Interviewer: The target is an SRPBCC domain-containing protein from Aureivirga, possibly a single domain of it.

Target sequence: MKHIKTEIIIDSSAEKIWNILMDFKTYSIWNPFIVKINGIKKEGKKLKVKVQFKNGRKMNIRPTITEYEERRKLRWLGSLGVKGVFDGEHYFCLEPIEKEKTKFIHGEKFTGILVATAGKTLESARHSFEEMNLALKEKCENNG

Starting nanobody, numbered sequentially: EVQLVESGGGLVQAGGSLRLSCVASGITEETFAQAWYRQPPGNERDWVATILFFGGAEADSVKGRFTVSRDNAKNTLYLQMNSLEPEDTATYYCWDDFDDIWGQGTLVTVSS

Modelled complex:
Amino acid sequence: MKHIKTEIIIDSSAEKIWNILMDFKTYSIWNPFIVKINGIKKEGKKLKVKVQFKNGRKMNIRPTITEYEERRKLRWLGSLGVKGVFDGEHYFCLEPIEKEKTKFIHGEKFTGILVATAGKTLESARHSFEEMNLALKEKCENNG
Amino acid sequence: EVQLVESGGGLVQAGGSLRLSCVASGITEETFAQAWYRQPPGNERDWVATILFFGGAEADSVKGRFTVSRDNAKNTLYLQMNSLEPEDTATYYCWDDFDDIWGQGTLVTVSS
Repeated sequence: MKHIKTEIIIDSSAEKIWNILMDFKTYSIWNPFIVKINGIKKEGKKLKVKVQFKNGRKMNIRPTITEYEERRKLRWLGSLGVKGVFDGEHYFCLEPIEKEKTKFIHGEKFTGILVATAGKTLESARHSFEEMNLALKEKCENNG
Repeated sequence: EVQLVESGGGLVQAGGSLRLSCVASGITEETFAQAWYRQPPGNERDWVATILFFGGAEADSVKGRFTVSRDNAKNTLYLQMNSLEPEDTATYYCWDDFDDIWGQGTLVTVSS
């Protein structure tokens, strides 16, 4: 197993951050990492997600939402083809610090046969998560 | 329209070799992953091999006998199958992560 966890402090309310995170239609405009996402926001439902890595490669997955807690957490599990080869449990979590200050936690747990061969590439994924985190911060803090 | 077309299947004696090809058409971007699966007669589809842009792997049941590879210039996925056994008899399918698509399959029959 490999686990990547990133954090960023956003000077905005958890509610505003969540509304932006859940506005899937705008991801292609602001999000440098998750370039497309759609689906029903409910545990057990599948999403269609396209991610772009820094080297320009794109990955399409149809993960299943494993946890959805309004204004707090979204978690999904995706697999390349069949489960057990290369699996990712991706999550967003919001932790309010103050009324207009929230910690955004962005991580993924990787499991499966091919995870061991992906080490350096998975470490570079941390940078992609951090780029998204910064873009989210800028979007949330724009106009207020 | 994105399509995957497998070829190279056929009848072969045990101990023989075959090379399967999967040609992708209509893909407008480099994909992250491609894979081979097989469906033996009367059974469910089993994973055979996966290639990612950073490495690949084969299932334990075929490791050392089968090798997955890719020619990016031709947008073609290959499966080199050596030391074939009757248990390798199956319809072989390729899969691409571009919109989670599958080919129509190519039949491999290994006679004893």

All structures and outcomes here are computed, and none are measured.

Is the variant with binder replacements Phe32Tyr and Phe53Arg a stronger binder?

Designer: No, it's predicted to be weaker. In the template, the best design so far, CDR1's Phe32 rests against target Phe53, Met59 and Leu80, while the binder's own Phe53, in CDR2, meets target Arg57 and Thr121. The candidate has no reliable pose. A hydroxyl among greasy residues or an arginine facing another arginine could each be costly.

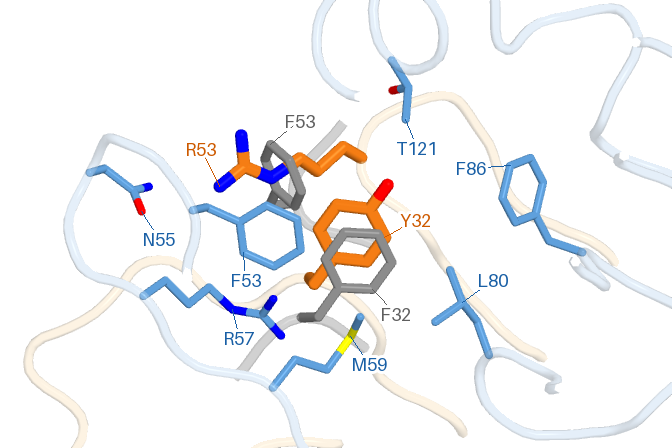
Phe32Tyr and Phe53Arg near target Phe53, Arg57, Met59 and Thr121, with old side chains gray, new ones orange and target residues blue. These views use one predicted model apiece and draw its polar contacts as dashes; only those that persist from model to model count as bonds in the text.

Interviewer: Is Phe32Leu with Ala57Arg bad news for binding?

Designer: Yes, predicted binding suffers badly. Leucine shrinks the side chain at 32, and arginine puts a long, charged group where CDR2's Ala57 touches target Leu114. With no trustworthy pose, the new contacts are unknown.

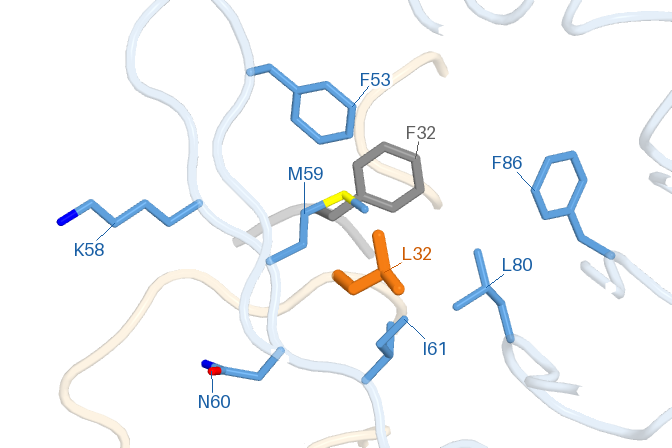
Phe32Leu beside target Phe53, Met59 and Leu80.

Interviewer: Is Phe32Leu with Phe54Arg worth pursuing?

Designer: Not for binding, which is predicted to be about unchanged. Leu32 keeps target Phe53, Met59 and the backbone hydrogen bond to Lys58, trading Leu80 for Arg57. In CDR2, Arg54 gives up phenylalanine's hold on the target helix at Thr117, Ala118 and Thr121 and lies against the like-charged Arg57. A new hydrogen bond from framework Tyr37 to the target's Leu80 backbone may compensate. Since leucine is tolerated here, Ala57Arg looks the likelier cause of the previous loss.

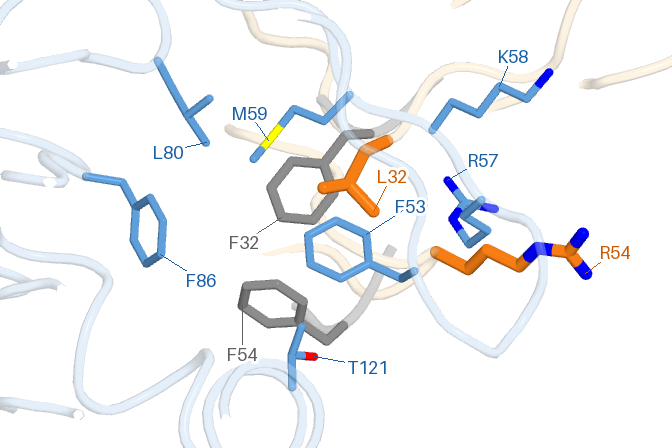
Phe32Leu and Phe54Arg with target Phe53, Arg57, Met59 and Thr121.

Interviewer: Is Phe32Leu with Phe98Gln worth synthesizing for tighter binding?

Designer: Probably not; computed binding stays about level. CDR3's Phe98 only grazes target Asn60, and glutamine finds no lasting contact. The pose moves, leaving Leu32 against target Arg57, Lys58 and Met59 without its backbone bond. Binder Leu52 gains target Leu80 and Phe86, perhaps offsetting that. We keep the starting template.

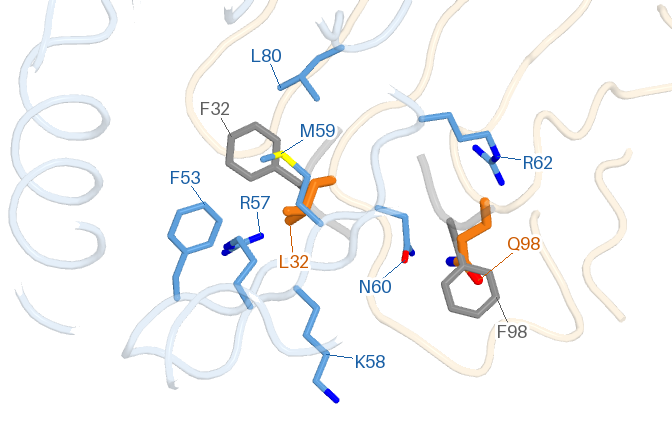
Phe32Leu and Phe98Gln near target Arg57, Lys58, Met59 and Asn60.

Interviewer: Do Phe54Leu and Asp97Glu strengthen or weaken the complex?

Designer: They weaken it, in the prediction. Leucine offers the target helix less surface than Phe54, and glutamate lengthens a CDR3 residue that only skims target Lys58, Met59 and Asn60. No dependable pose emerges to show which matters.

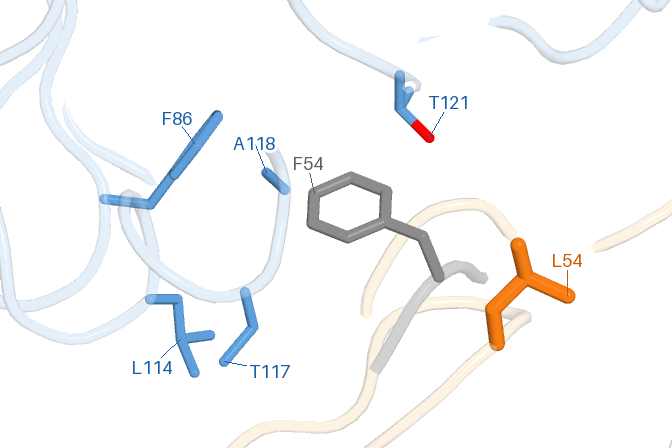
Phe54Leu laid onto the template's pose, beside target Thr117, Ala118 and Thr121.

Interviewer: Judge Phe54Trp: does binding drop?

Designer: No, predicted binding climbs. Tryptophan keeps target Thr117, Ala118 and Thr121 and extends to Phe86 and Leu114. It also hydrogen-bonds to Thr117 and the Leu114 backbone. The larger ring system, with an NH that phenylalanine lacks, seems to suit this mix of greasy surface and polar atoms. This single replacement earns the credit and enters the template.

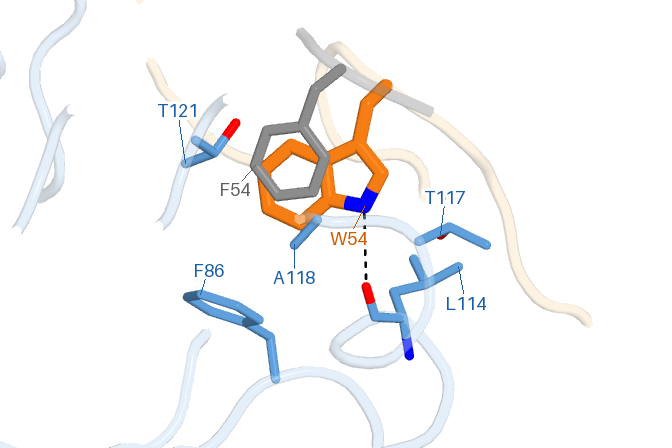
Phe54Trp among target Phe86, Leu114, Thr117, Ala118 and Thr121.

Interviewer: Does Glu30Pro with Asp97Asn make a stronger binder?

Designer: Yes, stronger by prediction. In CDR1, proline simply leans on target Arg57, surrendering glutamate's salt bridge to it and a backbone bond to Lys58. Binder Glu29 also loses its salt bridge to target Lys50. Meanwhile Asn97 settles against target Asn60 and bonds to its backbone, plausibly because an amide can donate a hydrogen bond where a carboxylate cannot. Their separate effects are unknown, and both carry forward.

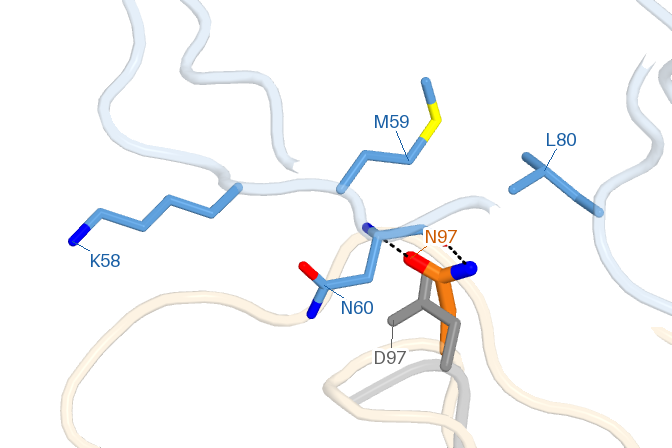
Asp97Asn beside target Lys58, Met59 and Asn60.

Interviewer: Is Pro30Ile with Ala57Ile bad news?

Designer: Yes, modelled binding falls sharply. Ile30 hardly reaches target Arg57, which proline rests on, and binder Phe32 loses Arg57 too. Ile57 adds target Val85 to alanine's contacts with Ile113 and Leu114, so the contacts explain the loss only partly. Both enlargements at 57 accompany large losses, hinting at limited room, though neither comes alone.

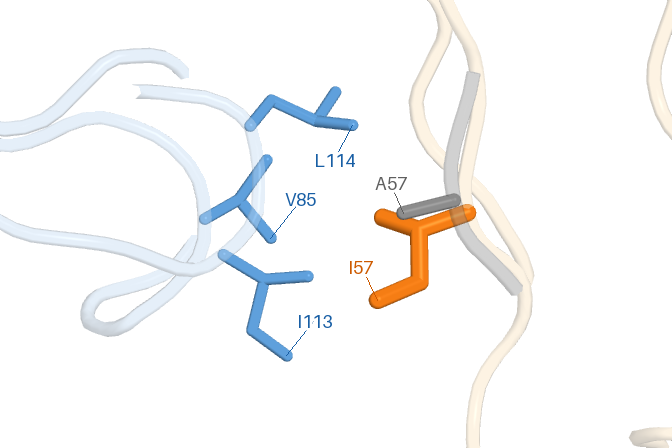
Ala57Ile against target Val85, Ile113 and Leu114.

Interviewer: Is Pro30Phe with Phe98Tyr worth pursuing?

Designer: Yes, it's predicted to bind better. Phe30 moves from proline's contact with target Arg57 to Gly56 and restores the backbone bond to Lys58, using an NH that proline lacks. Where Phe98 just brushes target Asn60, Tyr98 lies across Lys50, Lys58 and Met59 and makes a backbone bond to Asn60. Both loops appear better seated on the target's strands, and both replacements join the template.

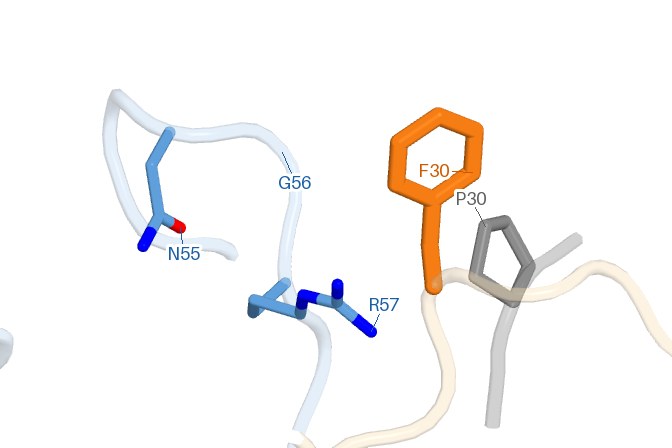
Pro30Phe near target Asn55, Gly56 and Arg57.

Interviewer: Would Phe53Tyr with Tyr98Ile be worth synthesizing for tighter binding?

Designer: No, it's expected to bind worse. Tyr53 keeps target Arg57 and Thr121 and adds a hydrogen bond to Thr121. But Ile98 retains only target Lys58, losing Lys50, Met59 and the Asn60 bond. A short, branched side chain probably can't cover the strands as tyrosine does, although Tyr53 could share the blame.

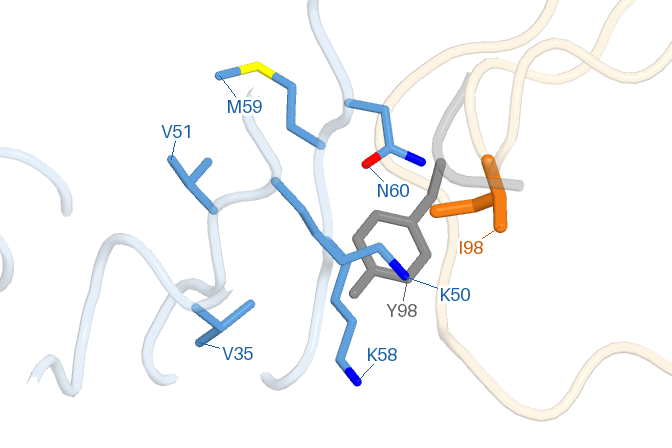
Tyr98Ile near target Lys50, Lys58, Met59 and Asn60.

Interviewer: Does Tyr98Phe alone strengthen or weaken the complex?

Designer: It weakens the modelled complex. Like isoleucine, phenylalanine holds only target Lys58, and the backbone bond to Asn60 goes. Just the hydroxyl differs, so a ring alone seems insufficient. The polar tip may help position the residue beside target Lys50.

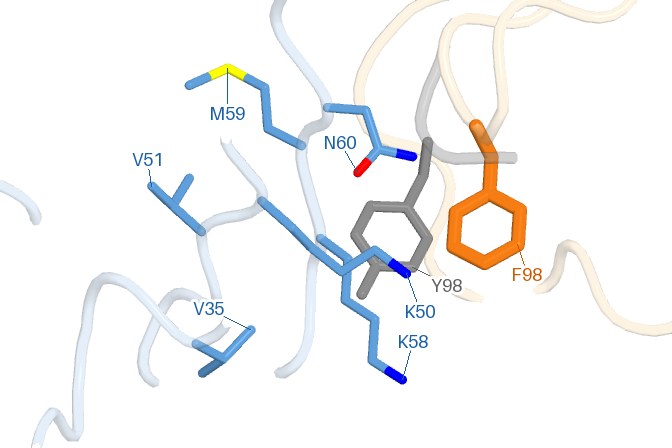
Tyr98Phe with target Lys50, Lys58, Met59 and Asn60.

Interviewer: Judge Trp54Phe with Gly56Thr: does binding drop?

Designer: Yes, the predicted drop is large. Phe54 keeps target Phe86, Leu114 and Ala118 but loses Thr117, Thr121 and the bond to Leu114's backbone. That fits tryptophan's earlier advantage. Binder position 56 is barely in contact with target Leu114 either way, though threonine might strain a CDR2 shape that glycine permits.

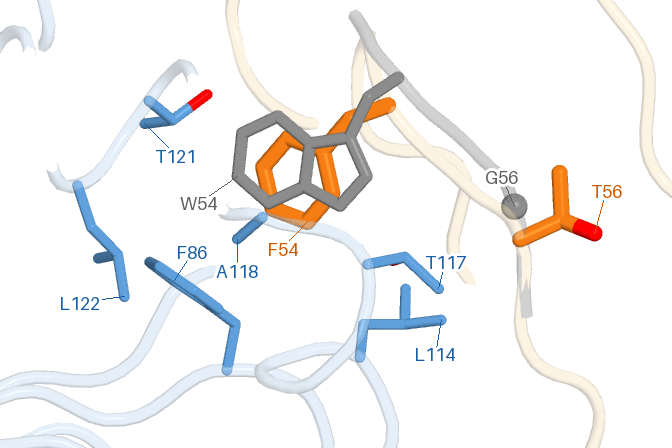
Trp54Phe and Gly56Thr near target Phe86, Leu114, Thr117 and Thr121.

Interviewer: Is the Thr31Val and Phe32Trp variant a stronger binder?

Designer: Yes, it's computed to be stronger. In CDR1, Thr31 only skims target Arg57 and Lys58, and valine has no stable contact. Trp32 keeps target Phe53, Arg57 and Met59, lets go of Leu80 and Phe86, and bonds to the Lys58 backbone through its side chain in place of its main chain. Binder Leu52 picks up target Leu80, and binder Ala57 gains Val85. The indole may serve as both packing surface and hydrogen-bond donor, but valine's share is unknown. The pair goes into the template.

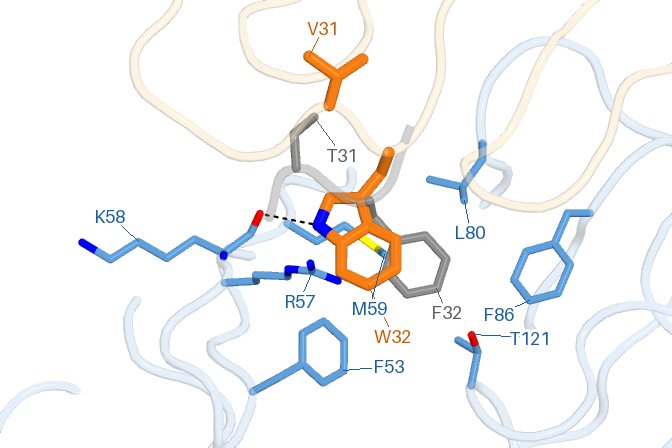
Phe32Trp and Thr31Val near target Phe53, Arg57, Lys58 and Met59.

Interviewer: Is Phe30Val with Tyr98Gln bad news?

Designer: Yes, predicted binding suffers greatly. Val30 still touches target Arg57, as Phe30 now does, but offers less surface. In this template Tyr98 hydrogen-bonds to target Lys50 and packs against Asn60. Glutamine loses both, keeping only the backbone bond to Asn60. Polarity without the ring seems insufficient too, though valine may contribute to the loss.

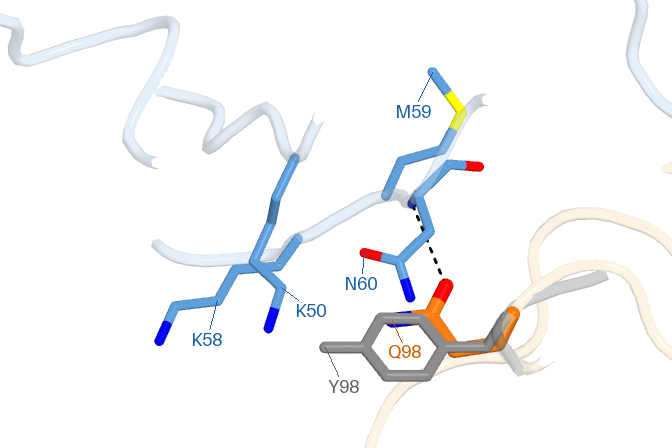
Tyr98Gln beside target Lys50 and Asn60.

Interviewer: Is Leu52Arg worth pursuing?

Designer: No, it's predicted to bind far worse. CDR2's Leu52 sits among target Leu80, Phe86 and Leu114, and the candidate yields no credible pose. Arginine would probably bury a charge in that hydrophobic patch with nothing to pair with.

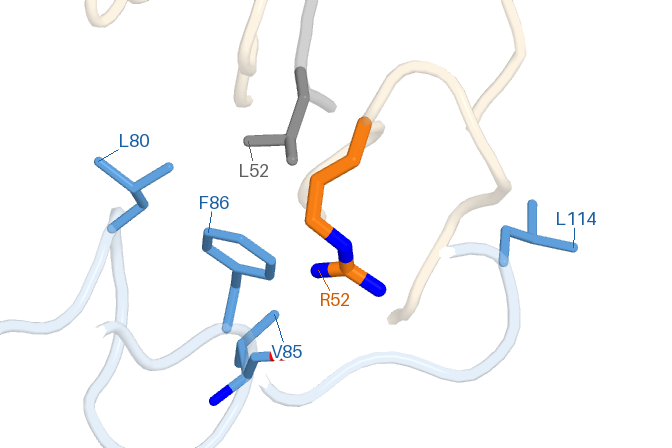
Leu52Arg among target Leu80, Phe86 and Leu114.

Interviewer: Is Phe30Gly with Leu52Phe worth synthesizing for tighter binding?

Designer: No, expected binding is much worse. Gly30 loses target Arg57 and scarcely meets Lys58. Phe52 keeps target Leu80 and Leu114 but loses Phe86. The pose shifts, breaking binder Trp32's bond to target Lys58 and binder Thr50's contact with Val85, and new framework contacts with target Val82 and Ile113 don't make up for it. Either the missing ring at 30 or the bulkier residue at 52 could be responsible.

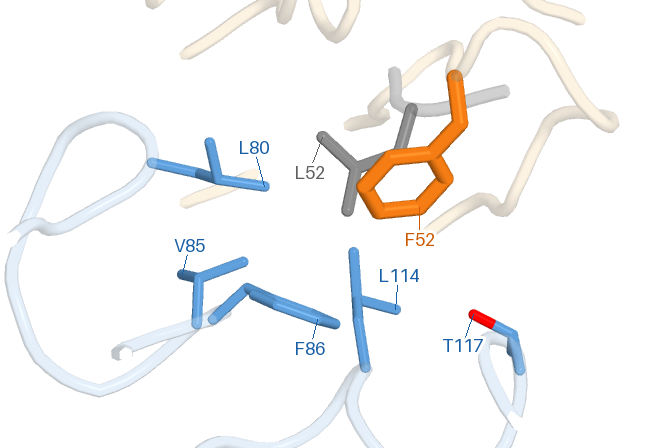
Leu52Phe near target Leu80, Val85, Phe86 and Leu114.

Interviewer: Do Thr50Ser and Asp100Lys strengthen or weaken the complex?

Designer: They weaken it greatly, by prediction. CDR2's Thr50 touches target Val85, and serine lacks its methyl group. CDR3's Asp100 lies against target Arg62, where lysine would bring like charges together. Both are plausible costs, but there's no convincing pose to inspect.

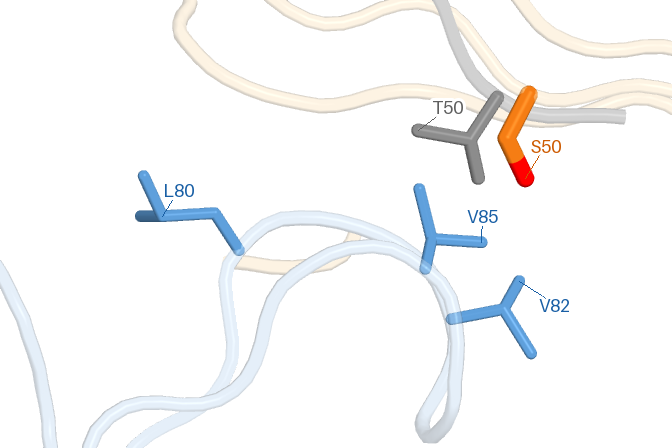
Thr50Ser near target Leu80, Val82 and Val85.

Interviewer: Which design comes out best overall?

Designer: The template carrying Glu30Phe, Thr31Val, Phe32Trp, Phe54Trp, Asp97Asn and Phe98Tyr. It has a confidently modelled interface and is predicted to bind far better than the starting nanobody.

Final sequence: EVQLVESGGGLVQAGGSLRLSCVASGITEFVWAQAWYRQPPGNERDWVATILFWGGAEADSVKGRFTVSRDNAKNTLYLQMNSLEPEDTATYYCWDNYDDIWGQGTLVTVSS

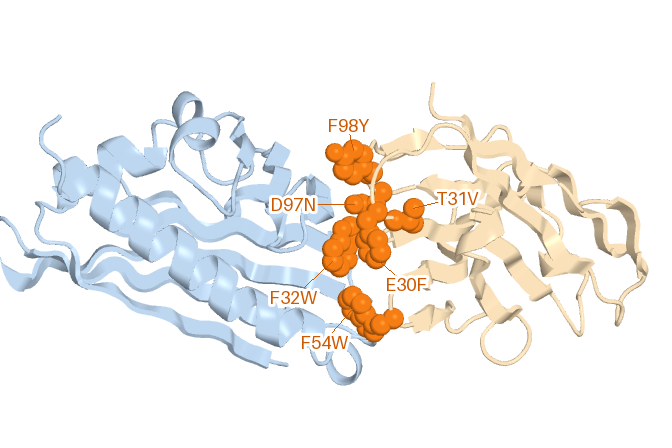
The whole final complex, with the target pale blue, the binder pale orange and side chains that differ from the start as orange spheres.

Interviewer: What does this target want from a binder?

Designer: The predictions favor hydrophobic packing combined with well-placed hydrogen bonds. Three preferences rest on single replacements. Binder position 54 favors tryptophan, reaching target Phe86 and the helix while bonding to the Leu114 backbone. Position 98 favors tyrosine, beside target Lys50 and Asn60. Position 52 favors leucine over arginine against target Leu80, Phe86 and Leu114.

Paired replacements more tentatively support Phe30 and Trp32 along the target strand from Arg57 to Met59, Asn97 bonding to target Asn60 and Arg62, and a small Ala57 against target Val85, Ile113 and Leu114. Binder Trp47, Thr50 and Trp95 cover the target loop holding Gly81, Val82 and Val85, and binder Asp100 stays beside target Arg62.

The predictions argue against charge in the hydrophobic patch and against shrinking the aromatics at 30, 54 and 98 in this design. Bulk at 57 and positive charge at 53 or 100, facing target arginines, also look risky, though none is tested alone.